Scientist: What surface does this antibody Fv cover on its target, a MarR-family DNA-binding transcriptional regulator from Eubacteriales?

The target sequence is: MDNVLTTSLYLAFKKVHIHFTALAEEMGLDSAPLSALIKLWQQDGLTITELGEKLFLKASTITSLVDRMERDGLVRRERNHEDRRVVRIYLTEKARELQGKFPNFEQYIAEKTKDKLSKEETELLITLLNKMESAL

The starting design is: VH: QVQLQQSGTELMRPGASVKISCKAFGYTYTYSGFNWMKQRPGQGLDWIGYIRPDGGYKTNNRKFKGKATLTVDRSSSTAYMELSSLTSEDSAVYYCAREKGLQWFLAYWGQGTLVTVSA VL: DIVLTQSPTYLAVSLGQRATISCRASESLLEFGINYLHWYQQKPGQPPKLLIYRASKLASGIPARFSGSGSRTDFTLTINPVETDDVATYYCQQSKSLQKTFGSGTKLEIK

The two are predicted to dock like this:
């Protein structure tokens, strides 16, 4: 057994992601549209480019995701009258209703880990992960 | 419990049109749309198209444009598919199906509607 | 359109043995850590019934002798052990595209 940093990071991410996916299923969603909804709940009317950037998605991939969400009645597109290459993504009423069903996922994970991670350790972990991210 | 109930068997002549229905029961109806599939005897499944329950979004397999027209009646939770200019190639069982929530797999299927086109 | 190629077209298996059905996609079905490939069982005169969703997740009410595996372009449905109730045609289906497509089907019979 080794305590290689990358292995530990991967395993922690995988377990958090399993919980996120289970939450999405409980809400009747796949995890991808839930991720996009979380960003739009924070800031409605993001351009498709901005949403793709926040989700770390290539242009074709974010376009495909938005197409699926539009089919499902979660978002609508609005093309800019002055620059038709700018497309903004707005939540529908259906998507706003789902917001009320979304639990605080950060608090949920914090509760799951409280016996193993103190608040101070969690804050330190966030700081260290941010340093790692900025160095890469 | 989610359930889909389709209209009964249709015996049709070439050149006619037929409209078949799929009535949805259950709580999750408001989130998922209606998918339609065609299955000829002894053959596989062809996806025909999709219509959202509010009627504001629909898309078709290009193969069925001009052949199949999808509509929905929101007040009765019923989807319709109209097949026009019927030929013997349209003789098949037609299924409606809905996804479980918005999770993009077809969990709920109607019992099928047999359409037979003969001279 | 995403083409799904199933093999074999026809499969005869003895009771109690393992049945293995393959589905190959013309492009990867993996996105966001999810494989958008699903398996259905269809018995004569009945609509298809969902068995496995997202490549490997067992649908509600489906016996554990059904399992799914694979990723990206290559997927497998396994039935072990095969029982008489399993005589049916099996289809894979992809939902990565809004243009849904099905495999051509695999007919399972008991030897």
């Amino acid at each position: 057994m080794d305590n290689v940093l990358t292995t530990s990071l991967y395993l922690a991410f995988k377990k958090v992601h399993i919980h996120f996916t289970a939450l999405a299923e409980e809400m009747g969603l796949d995890s991808a549209p839930l991720s996009a909804l979380i960003k739009l709940w924070q800031q409605d009317g993001l351009t498709i480019t901005e949403l793709g950037e926040k989700l770390f998605l290539k242009a074709s991939t974010i376009t495909s995701l938005v197409d699926r969400m539009e089919r499902d009645g979660l978002v609508r597109r609005e093309r800019n009258h002055e620059d038709r290459r700018v497309v903004r993504i707005y939540l529908t009423e259906k998507a706003r209703e789902l917001q009320g069903k979304f639990p605080n996922f950060e608090q949920y994970i914090a509760e799951k880990t409280k016996d193993k991670l103190s608040k101070e350790e969690t804050e330190l972990l966030i700081t260290l992960l941010n340093k790692m991210e900025s160095a890469l | 419990q989610v359930q889909l109930q389709q209209s009964g068997t249709e015996l049709m002549r070439p050149g006619a049109s037929v409209k078949i229905s799929c009535k949805a029961f259950g709580y999750t109806y408001t989130y998922s749309g209606f998918n339609w599939m065609k299955q000829r005897p002894g053959q596989g499944l062809d996806w025909i198209g999709y219509i959202r329950p509010d009627g504001g979004y629909k898309t078709n397999n290009r193969k069925f444009k001009g052949k199949a027209t999808l509509t929905v009646d929101r007040s009765s939770s019923t989807a319709y598919m109209e097949l026009s200019s019927l030929t013997s190639e349209d003789s098949a069982v037609y299924y409606c199906a809905r996804e479980k929530g918005l999770q993009w797999f077809l969990a709920y299927w109607g019992q099928g509607t047999l359409v037979t086109v003969s001279a | 359109d995403i083409v799904l190629t199933q093999s074999p077209t026809y499969l005869a298996v003895s009771l109690g043995q393992r049945a293995t059905i393959s589905c190959r996609a013309s492009e990867s079905l993996l996105e966001f850590g999810i494989n958008y490939l699903h398996w259905y069982q269809q018995k004569p005169g009945q609509p298809p019934k969902l068995l496995i969703y997202r490549a490997s997740k067992l649908a509600s009410g489906i016996p554990a002798r059904f399992s799914g595996s694979g990723s990206r372009t290559d997927f497998t449905l396994t039935i072990n052990p095969v029982e008489t109730d399993d005589v049916a045609t099996y289809y894979c289906q992809q939902s990565k595209s809004l243009q849904k497509t099905f495999g051509s089907g695999t007919k399972l019979e008991i030897k």

Colleague: It covers several helices and adjoining loops, where charged and hydrophobic residues mix. The structures and outcomes here are all computational predictions, with no assay behind them. Numbering runs sequentially along each chain, and antibody residues are marked heavy or light.

Scientist: Each round mutates the best design so far, the parent. What does heavy Tyr57Gly do?

Colleague: This CDR-H2 tyrosine rests against target Glu70 and Arg71. Removing it is predicted to diminish binding greatly. No reliable pose emerges, perhaps because glycine both removes the packing surface and loosens the loop.

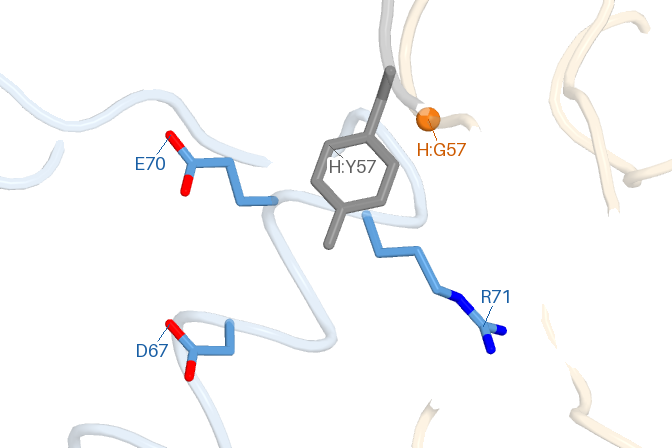
Heavy Tyr57Gly, with the old side chain gray, the new residue orange, and target Asp67, Glu70 and Arg71 blue. Only one of the repeated predictions is pictured each time, with dashes for its possible hydrogen bonds; only those that persist from model to model count as bonds in the text.

Scientist: And light Phe32Tyr/Lys100Arg?

Colleague: Light Phe32 touches target Ala32, Leu57, Thr61 and Leu65, while light Lys100 sits near the similarly positive target Arg71. The variant is expected to be a much weaker binder. Its placement is uncertain. A hydroxyl may suit that largely hydrophobic patch poorly, and arginine keeps the like charge, but their effects can't be separated.

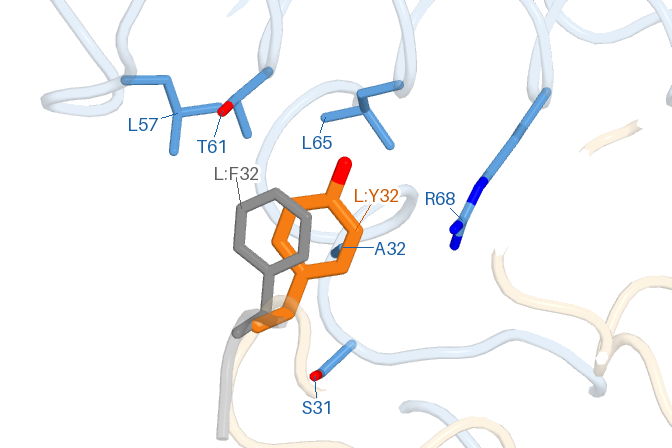
Light Phe32Tyr, overlaid on the parent's pose, with target Ser31, Ala32, Leu57, Thr61, Leu65 and Arg68.

Scientist: What about heavy Tyr50Asp?

Colleague: The tyrosine lies against target Arg71 and hydrogen-bonds to its backbone. Aspartate is predicted to diminish binding sharply. The complex has no dependable pose, but a short acid probably can't replace the ring's packing, even near an arginine.

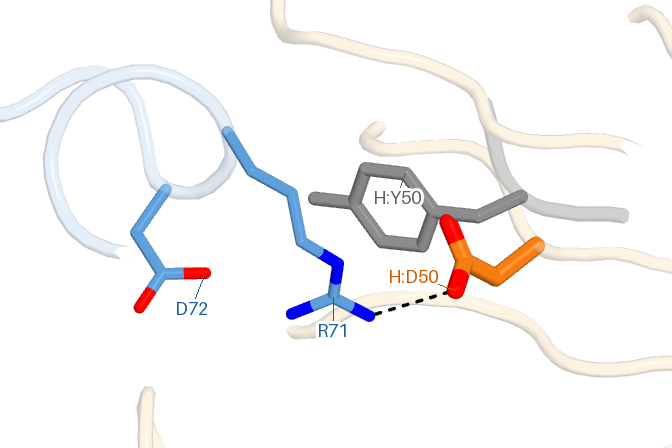
Heavy Tyr50Asp beside target Arg71 and Asp72.

Scientist: How does heavy Tyr31Glu/Gln103Tyr fare?

Colleague: Heavy Tyr31 touches target Lys94, and heavy Gln103 meets target Glu25, Gly28 and Leu29. A much weaker binder is expected. Those contacts persist, and the new tyrosine adds target Asp30 and a hydrogen bond to the Glu25 backbone. However, heavy Trp104 shifts its packing from target Asp30 and Pro33 to Arg71 and Asp72. That may be costly, though neither mutation can be singled out.

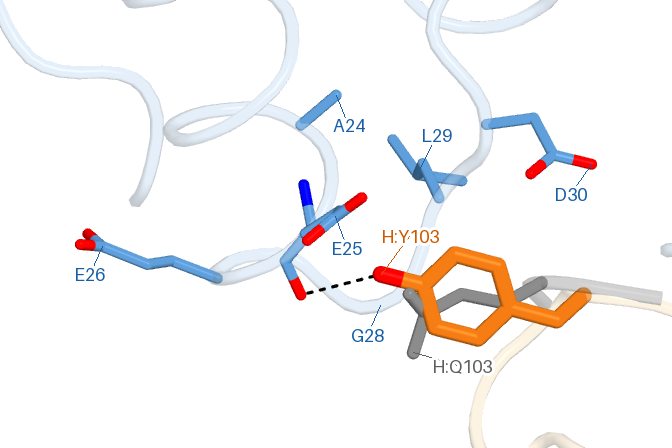
Heavy Gln103Tyr with target Ala24, Glu25, Glu26, Gly28, Leu29 and Asp30.

Scientist: What happens with light Tyr36Phe/Tyr53Trp?

Colleague: Light Tyr36 grazes target Asp30 and Ala32, and light Tyr53, in the framework, grazes target Glu25. Together the mutations are predicted to diminish binding severely. Without a trustworthy pose the cause is unclear, though both remove hydroxyls near acidic target residues.

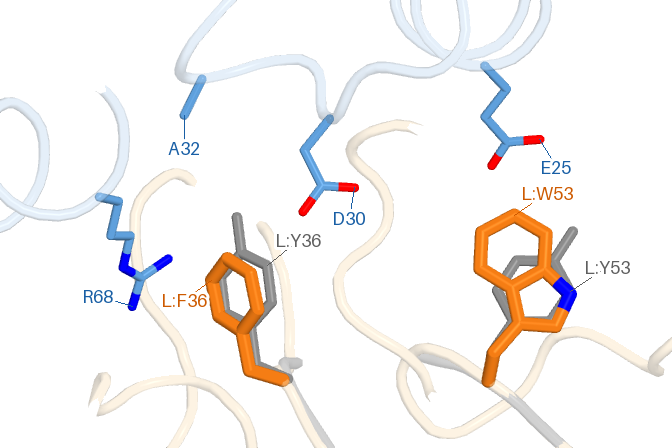
Light Tyr36Phe/Tyr53Trp, overlaid on the parent's pose, with target Glu25, Asp30, Ala32 and Arg68.

Scientist: And heavy Gln103Gly with light Phe32Met?

Colleague: The glutamine covers target Glu25, Gly28 and Leu29, and the phenylalanine covers the patch around target Leu57. This design is expected to be a far weaker binder. It can't be placed reliably. Glycine might make CDR-H3 too flexible, but this round alone can't assign blame.

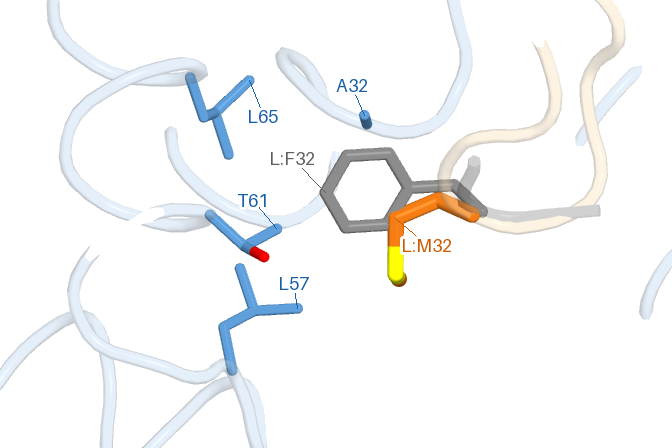
Light Phe32Met, overlaid on the parent's pose, with target Ala32, Leu57, Thr61 and Leu65.

Scientist: What about heavy Tyr50Phe/Trp104Tyr?

Colleague: Heavy Tyr50 holds target Arg71, while heavy Trp104 touches target Asp30, Pro33 and Arg68 and hydrogen-bonds to Asp72. The pair is predicted to boost binding, and replaces the starting design as parent. Heavy Phe50 keeps its packing without the hydrogen bond. Heavy Tyr104 retains tryptophan's contacts and adds packing against target Arg71 and Asp72. Heavy Leu102 gains a backbone hydrogen bond to target Asp30, and light Tyr36 reaches target Arg68, suggesting a closer fit.

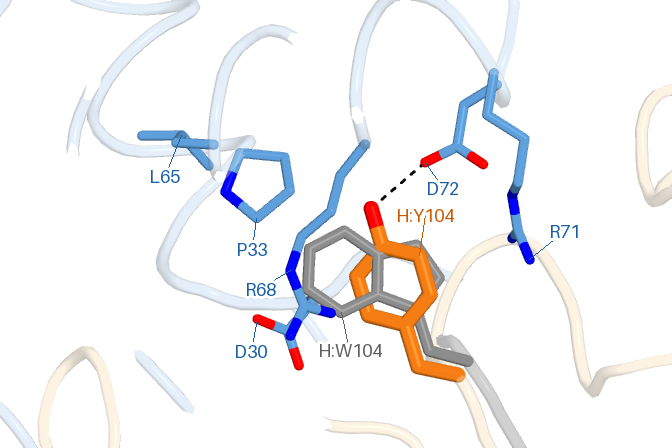
Heavy Trp104Tyr among target Asp30, Pro33, Leu65, Arg68, Arg71 and Asp72.

Scientist: What does heavy Tyr31Trp do?

Colleague: This CDR-H1 tyrosine leans on target Lys94. Predicted binding is about unchanged, so the parent stays. Tryptophan keeps that contact and adds target Leu98, but heavy Leu102 loses its bond to target Asp30, possibly cancelling the gain.

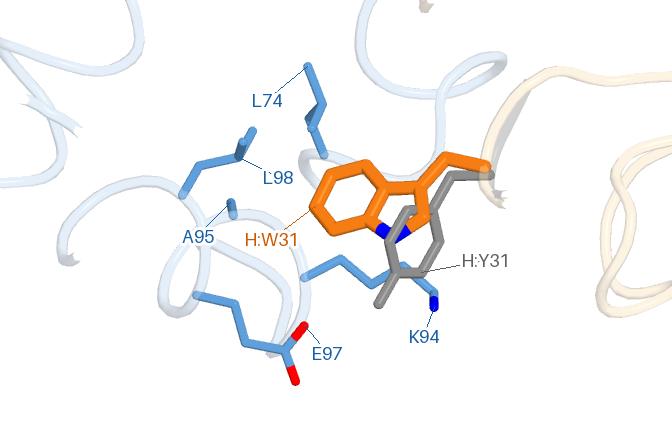
Heavy Tyr31Trp near target Leu74, Lys94, Ala95, Glu97 and Leu98.

Scientist: And heavy Glu99Asp?

Colleague: The glutamate forms a salt bridge with target Arg71. Shortening it is predicted to diminish binding greatly. The bridge survives, but heavy Tyr104 loses target Arg71 and heavy Gln103 loses target Glu25. Reaching the arginine with a shorter side chain may pull CDR-H3 out of position.

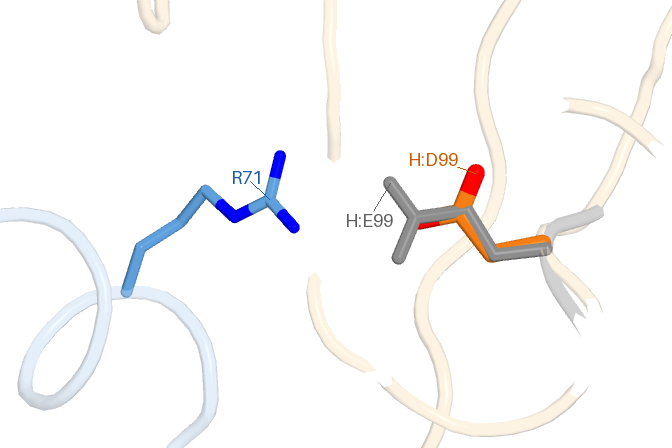
Heavy Glu99Asp beside target Arg71.

Scientist: How does light Gly33Phe/Lys100Phe fare?

Colleague: The glycine has no consistent target contact, and the lysine sits near target Arg71. The result is expected to be a stronger binder and becomes the parent. Light Phe33 reaches target Phe13 and His17, while light Phe100 only brushes target Arg71. New aromatic packing and relief of charge repulsion could both contribute.

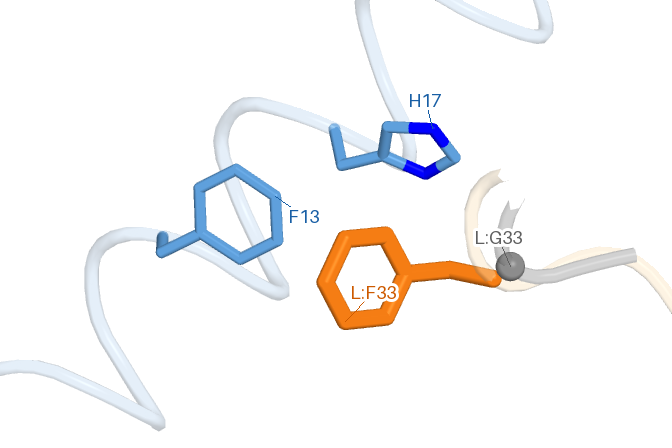
Light Gly33Phe with target Phe13 and His17.

Scientist: What about light Phe32Met alone?

Colleague: In this parent, the phenylalanine touches target Ala32, Leu57 and Leu65. Methionine is predicted to boost binding and is carried forward. It touches the same residues, so contacts don't explain the gain, though a flexible side chain may fit more comfortably. This casts suspicion on heavy Gln103Gly in the earlier pairing, although the parent differed.

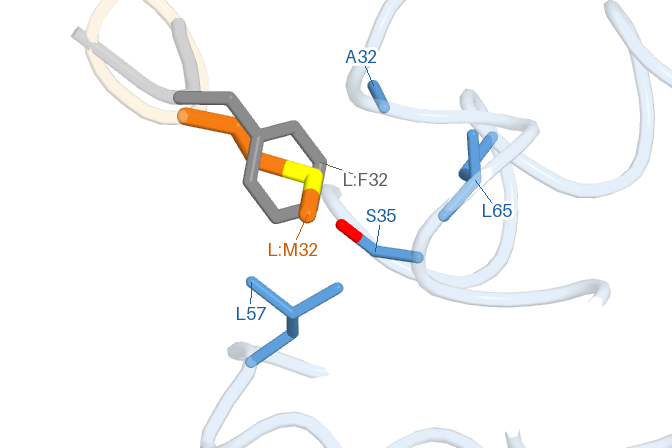
Light Phe32Met with target Ala32, Ser35, Leu57 and Leu65.

Scientist: And light Phe33Thr?

Colleague: That ring lies against target Phe13 and His17. With threonine, a weaker binder is expected. It makes no lasting contact, and several CDR-H3 contacts disappear, despite gains at target Ser64 and Asp72. This suggests the ring itself contributes, probably through its reach.

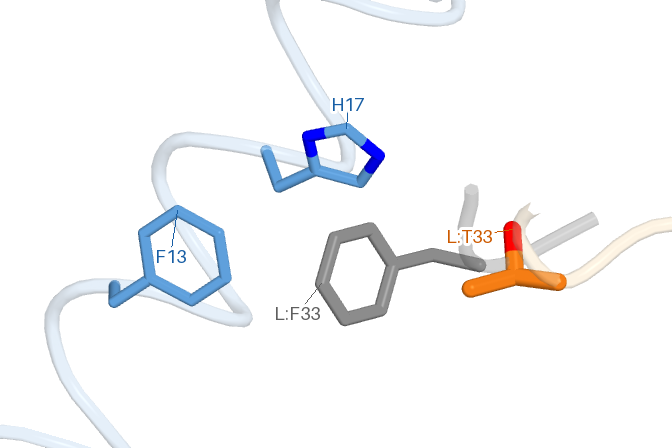
Light Phe33Thr with target Phe13 and His17.

Scientist: What happens with light Arg54Ile/Leu98Ile?

Colleague: Light Arg54 forms a salt bridge with target Asp30, and light Leu98 rests on target Asp67, Arg68 and Arg71. These mutations are predicted to diminish binding. Light Ile98 keeps the same partners, but light Ile54 has no stable contact, and some heavy-chain contacts go. The lost bridge is a plausible cause, though it isn't isolated.

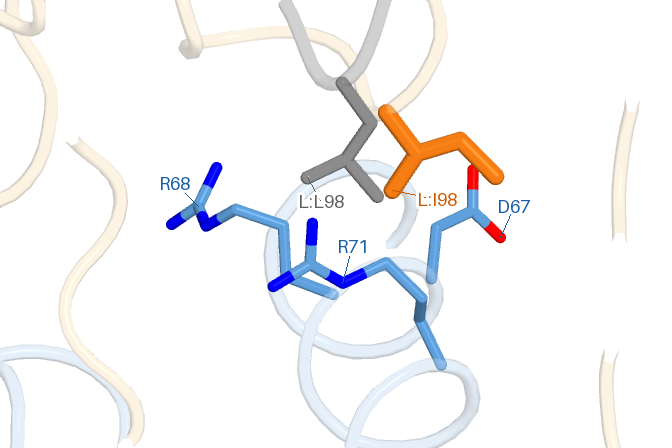
Light Leu98Ile beside target Asp67, Arg68 and Arg71.

Scientist: And light Leu98Glu?

Colleague: The leucine spans target Asp67, Arg68 and Arg71. The glutamate variant is expected to be a weaker binder. It only skims target Asp67 and Arg71, forms no salt bridge, and some neighbouring packing is lost. This position seems to favor hydrophobic contact with the carbon portions of those charged side chains.

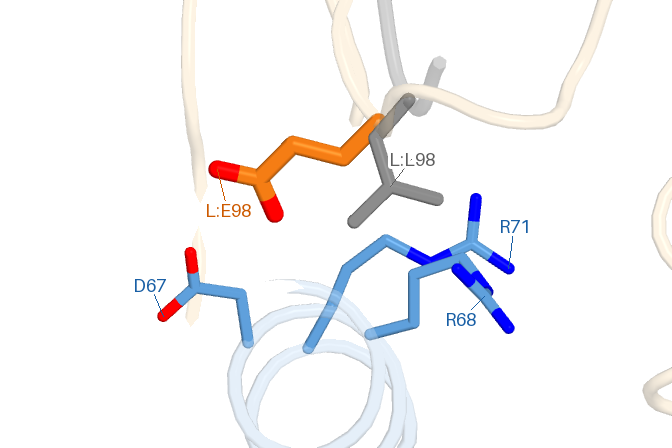
Light Leu98Glu beside target Asp67, Arg68 and Arg71.

Scientist: What does heavy Tyr104Trp do?

Colleague: The tyrosine contacts target Asp30, Pro33, Arg68, Arg71 and Asp72. Reverting it is predicted to diminish binding. Tryptophan still hydrogen-bonds to target Asp72 and adds Ala32, but gives up packing against Arg71 and Asp72. Light Glu31 also loses its salt bridge to target Arg68. The smaller ring apparently fits better, supporting its part in the earlier gain.

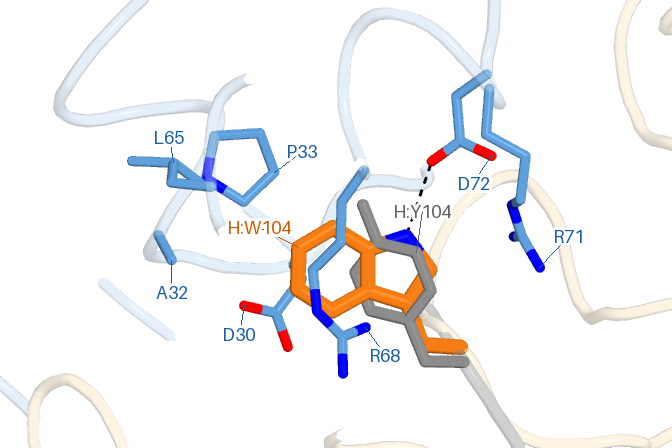
Heavy Tyr104Trp among target Asp30, Ala32, Pro33, Leu65, Arg68, Arg71 and Asp72.

Scientist: How does heavy Gln103Arg/Tyr104Phe fare?

Colleague: The glutamine touches target Glu25, Gly28 and Leu29, and the tyrosine hydrogen-bonds to target Asp72 alongside its packing. A much weaker binder is expected. Arginine gains a salt bridge to target Glu25, but phenylalanine keeps only target Arg68 and Arg71. Losing the hydroxyl may unseat the ring, although the arginine could also be responsible.

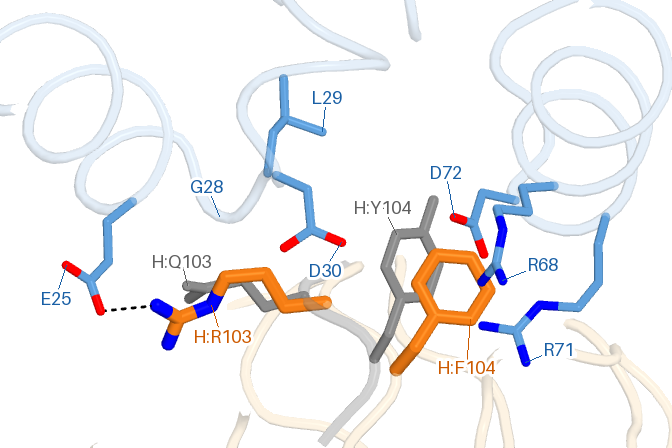
Heavy Gln103Arg/Tyr104Phe with target Glu25, Gly28, Leu29, Asp30, Arg68, Arg71 and Asp72.

Scientist: Which design comes out best overall?

Colleague: The one carrying heavy Tyr50Phe/Trp104Tyr and light Phe32Met/Gly33Phe/Lys100Phe. It is expected to be a much stronger binder than the start, and its interface is modelled with confidence.

Its sequence is: VH: QVQLQQSGTELMRPGASVKISCKAFGYTYTYSGFNWMKQRPGQGLDWIGFIRPDGGYKTNNRKFKGKATLTVDRSSSTAYMELSSLTSEDSAVYYCAREKGLQYFLAYWGQGTLVTVSA VL: DIVLTQSPTYLAVSLGQRATISCRASESLLEMFINYLHWYQQKPGQPPKLLIYRASKLASGIPARFSGSGSRTDFTLTINPVETDDVATYYCQQSKSLQFTFGSGTKLEIK

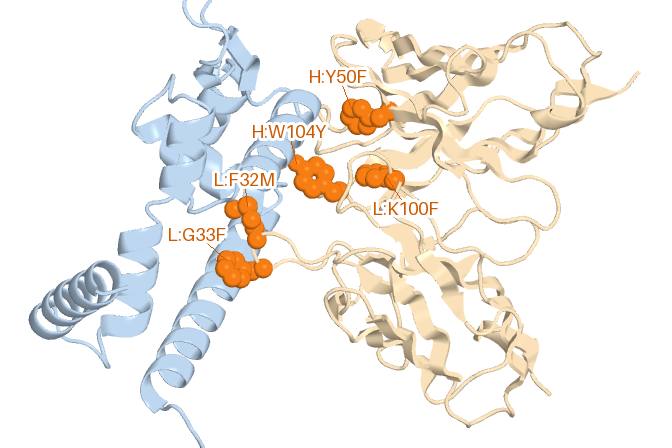
The final complex, with the target pale blue, the binder pale orange, and side chains that differ from the start as orange spheres.

Scientist: So what does this target want from a binder?

Colleague: The predictions favor surrounding target Arg71 with rings at heavy 50 and 57, glutamate at heavy 99 and leucine at light 98. Heavy 104 does best as tyrosine, which packs there and hydrogen-bonds to target Asp72. An uncharged residue at light 100 may help, though that change never appears alone.

Along the target's Gly28 to Asp30 loop, they favor keeping heavy Leu102's backbone hydrogen bonds, heavy Gln103's packing and light Arg54's salt bridge. CDR-L1 supplies hydrophobic contact, with methionine at light 32 against target Leu57 and Leu65, and phenylalanine at light 33 against target Phe13 and His17.

They disfavor stripping the rings from heavy 57 or light 33, shortening heavy Glu99, or putting acids at heavy 50 or light 98, despite the nearby target arginines.